User: The target is a TNFR-Cys domain-containing protein from the pike Esox lucius: MLFSATVSSVTMFLAILFRFHNVDLSAACGPTEYRIGCECCPMCSPGNRVNKHCTEYTSTSCVPCIGSTYLDEPNGLTACTPCTHCDPGFGLRVKHPCRPSSDTVCEPLEGFYCTDPTVDGCKSAQRHSRCKPGQYIRQNGTTSKDTVCVDCTGDTYSDGSFTSCQPHKM
The starting design is a 73-residue minibinder: MEKFSEEMLQKLKEAMENPELLEKLLKEGFLKSNREYDRAIELAYKQGNSIAFSILSTFLWFRRKEQRRKYAQ
Where do they meet?

Reply: Mostly on target loops and short strands, between Pro31 and Ser59, plus Pro74. Binder helix 3 rests Asp38, Ile41 and Tyr45 on target prolines and Thr32. Binder helix 4 adds packing from Phe53 and Trp61, and hydrogen bonds from Ser50, Thr58, Trp61 and Lys65. All structures and outcomes here come from computational prediction, not measurement. Each variant is compared with the parent, the best design so far.

User: How would S50W+R68N change engagement with the target?

Reply: Predicted engagement stays about the same, so the parent stands. Binder Ser50 hydrogen-bonds to target Ser45, whereas tryptophan packs against Ser45 and Pro46. Binder Arg68 only grazes the target, and asparagine makes no lasting contact. Binder Lys65 gains a salt bridge to target Glu39, but some packing fades elsewhere, so gains and losses may cancel.

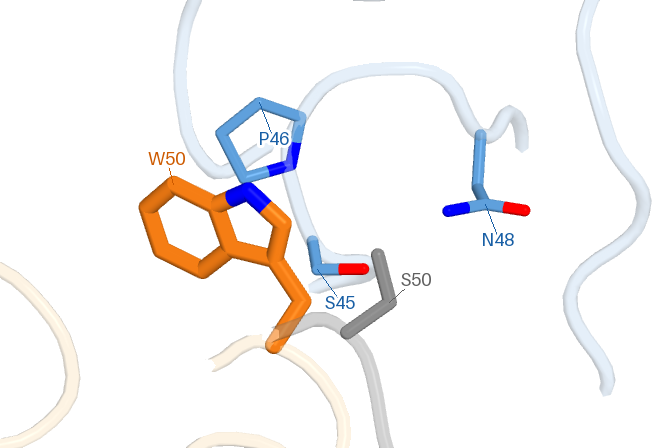
S50W beside target Ser45, Pro46 and Asn48, with the old side chain gray, the new one orange and target residues blue. Throughout, dashed lines are the polar contacts of just the one model drawn; a bond that most other predictions lack is treated as absent in the text.

User: Does D38A+K65G push affinity up or down?

Reply: Neither, the model suggests, and the parent stays. The binder gives up Asp38's packing on target Pro31, Lys65's hydrogen bond to the target Glu56 backbone, and Phe53's contact with target Cys44. These contacts appear dispensable here.

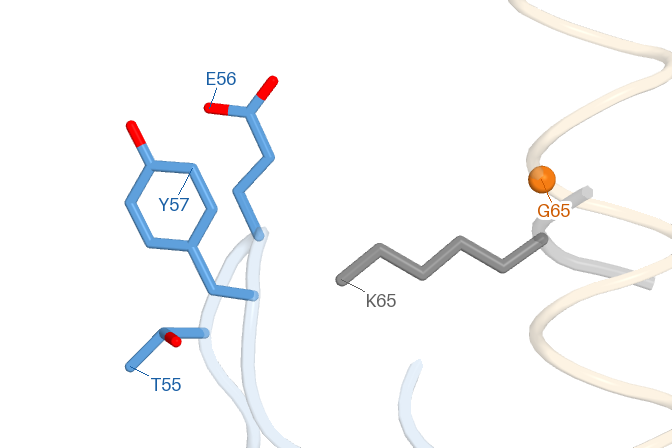
K65G beside target Thr55, Glu56 and Tyr57.

User: Should I expect S50V+R64H to boost binding?

Reply: No, expect a decline, and both swaps are dropped. The variant has no reliable pose to inspect. Valine cannot make binder Ser50's hydrogen bond, and its branched side chain suits helices poorly. Histidine shortens binder Arg64, which brushes target Gly30, Pro31 and Glu33. Either could matter.

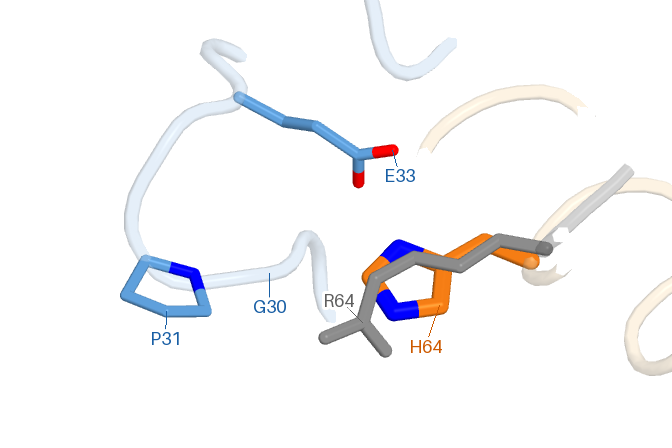
R64H beside target Gly30, Pro31 and Glu33.

User: Would T58D+F62R bind any differently from the parent?

Reply: Yes, far more strongly in the prediction, and it becomes the parent. Binder Asp58 hydrogen-bonds to target Ser59 just as threonine does, and neither phenylalanine nor arginine at binder position 62 holds a target contact. The contacts don't explain the gain, and neither swap can be credited alone.

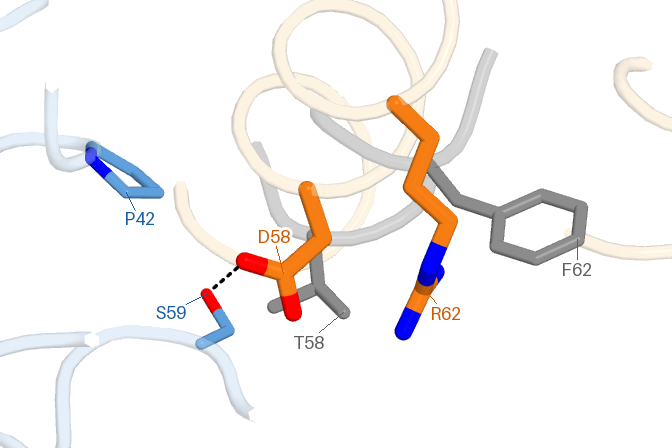
T58D+F62R with target Pro42 and Ser59.

User: Is Y45R+S54N+D58T+L60A a stronger or weaker binder than the parent?

Reply: Stronger, as modelled, so it is the new parent. Binder Arg45 takes over tyrosine's packing on target Pro46 and Pro74, plausibly using its long hydrocarbon stem. The restored binder Thr58 both bonds to and packs on target Ser59. Binder Asn54 now grazes target Thr60, while Ala60 gives up leucine's faint touch on target Thr32.

Elsewhere, binder Ser50 adds a hydrogen bond to target Asn48, Trp61 reaches target Cys41, and Arg64 settles on target Gly30. The gain may reflect a snugger fit overall.

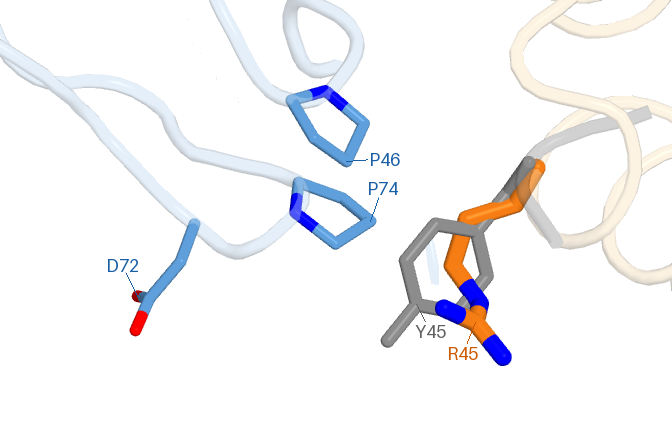
Y45R beside target Pro46, Asp72 and Pro74.

User: How would D38E+I41S+W61L+Y71L change engagement?

Reply: It greatly weakens predicted engagement, leaving no credible pose, so the parent stays. Binder Trp61 hydrogen-bonds to the target Cys40 backbone and packs on target Cys41, Pro42, Cys54, Thr58 and Ser59. Leucine lacks both its broad ring and its NH donor, making that swap a likely culprit. However, binder Asp38 and Ile41 also touch the target, and Tyr71 grazes target His21.

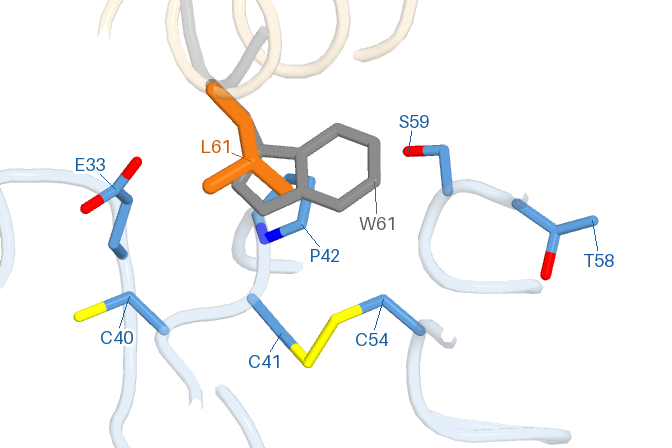
W61L, laid onto the parent's pose, near target Cys40, Pro42, Cys54 and Ser59.

User: Does I41E+K65N move affinity up or down?

Reply: Down, by prediction, so it is set aside. Binder Glu41 keeps isoleucine's packing on target Thr32 and adds a hydrogen bond. Binder Asn65 loses the bond to the target Glu56 backbone, and Phe53 slips off target Cys44. Similar losses are tolerated in D38A+K65G, so the cost may lie in drawing a charged glutamate out of water.

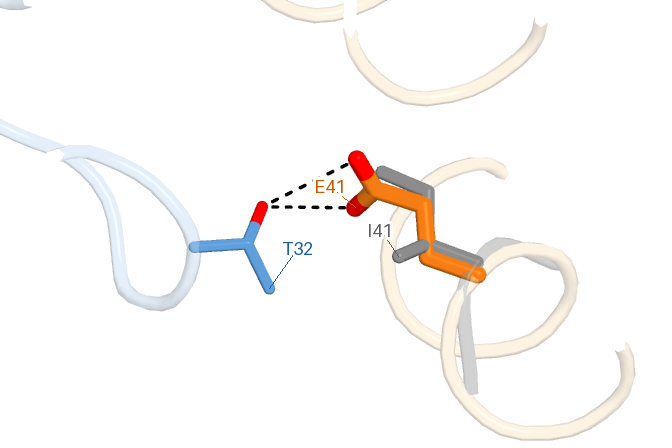
I41E beside target Thr32.

User: Should I expect a boost from K11E+S50T+T58G+R64F?

Reply: No, expect a steep decline with no trustworthy pose, and the parent stands. Binder Lys11 has no stable target contact, but Ser50 bonds to target Ser45 and Asn48, Thr58 to target Ser59, and Arg64 rests on target Gly30. Glycine removes a hydroxyl and may loosen the helix, while threonine and phenylalanine alter the shape of the other contacts. The causes cannot be separated.

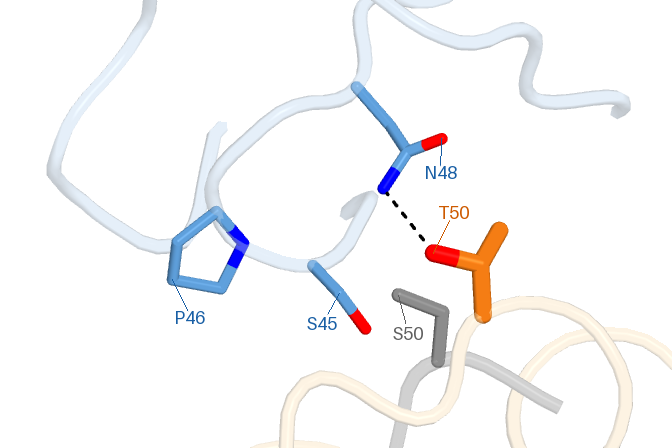
S50T beside target Ser45, Pro46 and Asn48.

User: Would I41H+F53W+W61F+R68V bind any differently?

Reply: Yes, more weakly in the model, and it is not kept. Binder His41 still packs on target Thr32. Binder Trp53 keeps phenylalanine's contacts with target Ser45 and Pro74, trades Cys44 for Thr32 and Met43, and bonds to the Met43 backbone. Binder Phe61 retains much of the packing but cannot bond to target Cys40. Binder Val68 loses the salt bridge to target Glu33 and the packing on Cys40 that Arg68 has in this parent.

The pose shifts, costing the bonds to target Asn48 and Ser59. New salt bridges from binder Arg64 and Lys65 apparently fail to compensate.

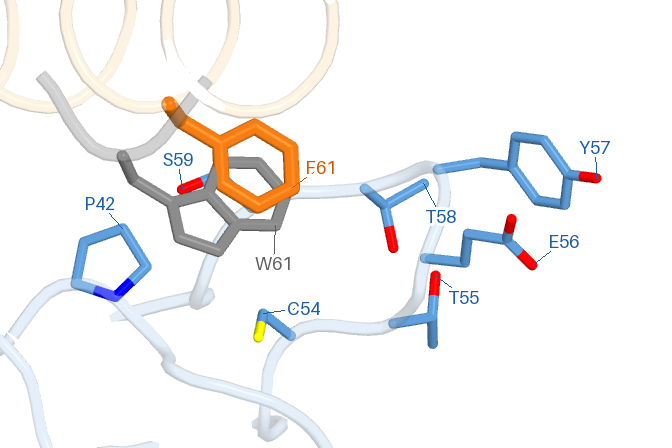
W61F among target Pro42, Cys54, Tyr57, Thr58 and Ser59.

User: Is D38N+I41V+S50L+R68K stronger or weaker than the parent?

Reply: Much weaker, according to the prediction, so the parent remains. Binder Asn38 and Val41 preserve packing on target Pro31 and Thr32. Binder Leu50 replaces serine's hydrogen bonds with packing on target Ser45 and Pro46, and Lys68, although positive, misses arginine's salt bridge to target Glu33. Binder Arg64 and Lys65 gain salt bridges, but Thr58 loses its bond to target Ser59. The combined loss of polar contacts may be responsible.

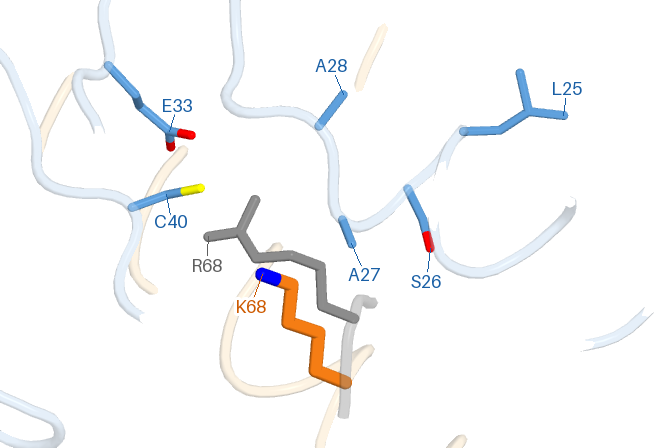
R68K near target Ser26, Glu33 and Cys40.

User: What would D38I+W61N do to engagement?

Reply: It weakens predicted engagement and is dropped. Binder Ile38 packs on target Pro31 as aspartate does. Binder Asn61 keeps the bond to the target Cys40 backbone and adds one to Glu33, but packs only against Pro42. Binder Lys65 also trades its backbone bond for a salt bridge. Hydrogen bonding seems a poor substitute for tryptophan's broad surface.

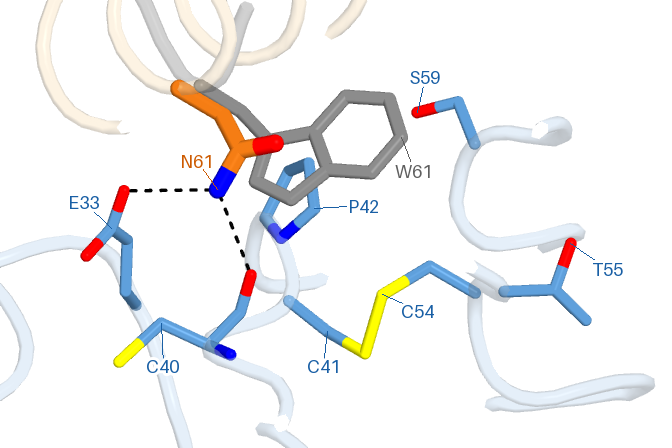
W61N near target Glu33, Cys40 and Pro42.

User: Does F53S+T58N+R64M+R68I push affinity up or down?

Reply: Sharply down in the model, with no dependable pose, so the parent stays. Serine removes the binder ring covering target Cys44, Ser45 and Pro74. Asparagine alters the binder's partner for target Ser59, and both arginines near target Gly30 and Glu33 become uncharged. Any of these could contribute.

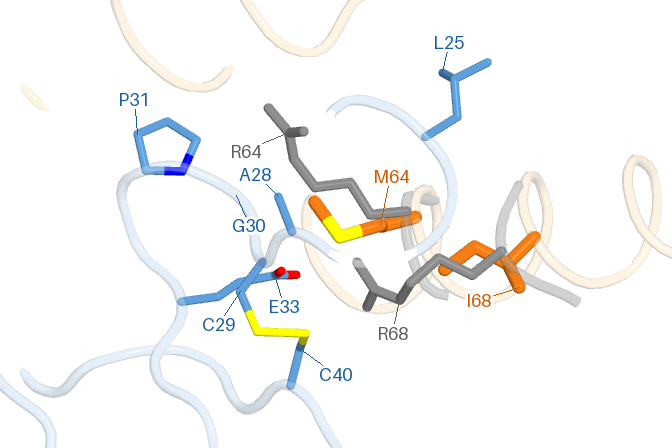
R68I+R64M, laid onto the parent's pose, near target Gly30, Glu33 and Cys40.

User: Should I expect S57M+W61V+R68N+Y71N to boost binding?

Reply: No, expect a large decline and no convincing pose. The parent is retained. Binder Ser57 and Tyr71 only skim the target, though methionine might crowd target Thr32 and Pro42. Valine can supply neither binder Trp61's coverage nor its hydrogen bond, and asparagine cannot form Arg68's salt bridge. The lost tryptophan is a reasonable suspect.

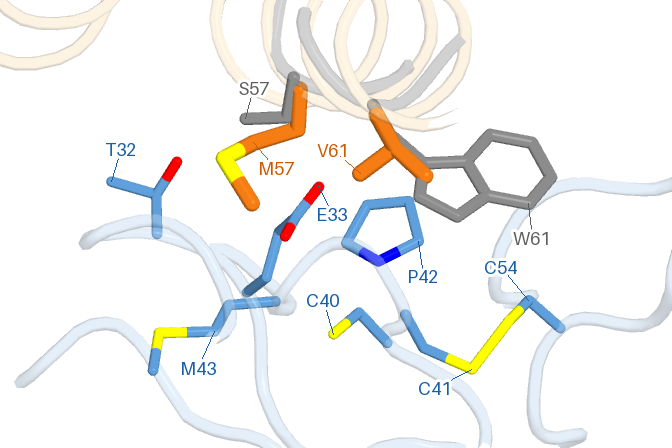
W61V+S57M, laid onto the parent's pose, near target Thr32, Cys40, Pro42 and Cys54.

User: Would F53T+R68Y bind differently from the parent?

Reply: Yes, far more weakly by prediction, so it is discarded. No pose is reliable. Threonine is probably too small to span binder Phe53's patch from target Cys44 to Pro74, and tyrosine lacks binder Arg68's charge for target Glu33. This fits a need for a ring at position 53, without isolating it.

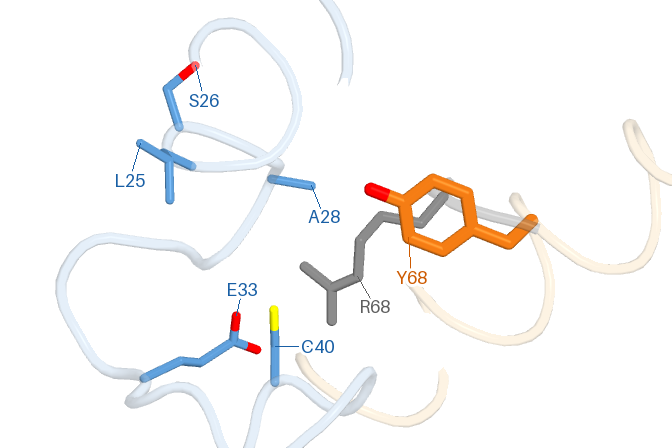
R68Y near target Ala28, Glu33 and Cys40.

User: Is E7R+D38E+R45E+R64Y a stronger or weaker binder?

Reply: Much weaker, as computed, with no settled pose, and the parent holds. Binder Glu7 makes no lasting target contact, and position 38 stays acidic beside target Pro31. Binder Glu45 would replace arginine's packing on target Pro46 and Pro74 with a negative charge near Asp72 and Glu73, so repulsion is plausible. Tyrosine may also fit poorly where binder Arg64 meets target Gly30.

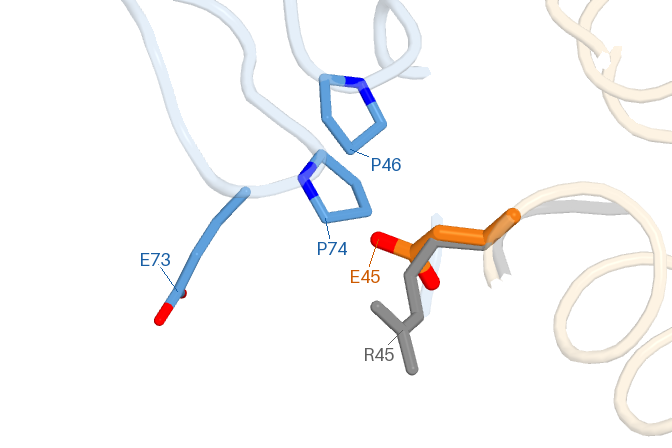
R45E, laid onto the parent's pose, near target Pro46, Glu73 and Pro74.

User: How would D38N+N54W+K65R+Y71F change engagement?

Reply: Predicted engagement is essentially unchanged, so the parent stays. Binder Trp54 packs on target Ser59 and bonds to the Thr60 backbone, where asparagine hardly touches. Binder Arg65 keeps the bond to target Glu56 and adds a salt bridge to Glu39. Meanwhile, binder Asn38 loosens from target Pro31, Phe71 leaves target His21, and Arg68 loses target Glu33 and Cys40. These changes may offset each other.

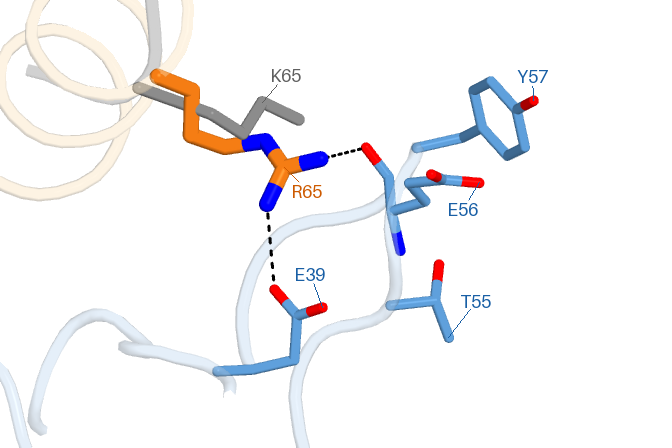
K65R near target Glu39 and Glu56.

User: Which design comes out best?

Reply: The one carrying Y45R+S54N+L60A+F62R relative to the start, with binder Thr58 restored. It has a confidently modelled interface and is predicted to bind far better than the starting design: MEKFSEEMLQKLKEAMENPELLEKLLKEGFLKSNREYDRAIELARKQGNSIAFNILSTFAWRRRKEQRRKYAQ

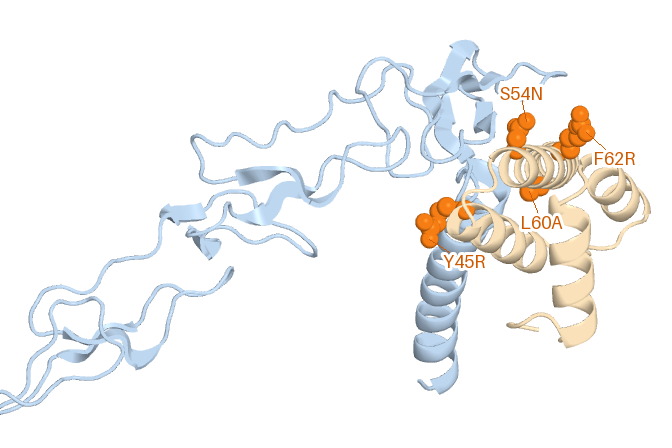
The final complex, with the target pale blue, the binder pale orange and side chains that differ from the start as orange spheres.

User: What does this target want from a binder?

Reply: The predictions favor two aromatic anchors on the binder: Trp61, which covers the target around Pro42 and Cys54 while bonding to the Cys40 backbone, and Phe53, over target Cys44, Ser45 and Pro74. Around them, they favor binder Ser50 bonding to target Ser45 and Asn48, threonine or aspartate at 58 for target Ser59, and nonpolar Ile41 on target Thr32.

The best design also has binder Arg45 on the target prolines, Arg64 on target Gly30, and Arg68 paired with target Glu33, although that bridge can be traded away. Binder Arg62 arrives with the large predicted gain, despite making no steady contact. Binder positions 38, 54 and 65 look more tolerant.

The predictions argue against shrinking either anchor, placing acids at binder positions 41 or 45, replacing Arg64, or putting valine, threonine or leucine at 50. Because swaps come in groups, these are tendencies, and an extra salt bridge or hydrogen bond does not by itself signal better predicted binding.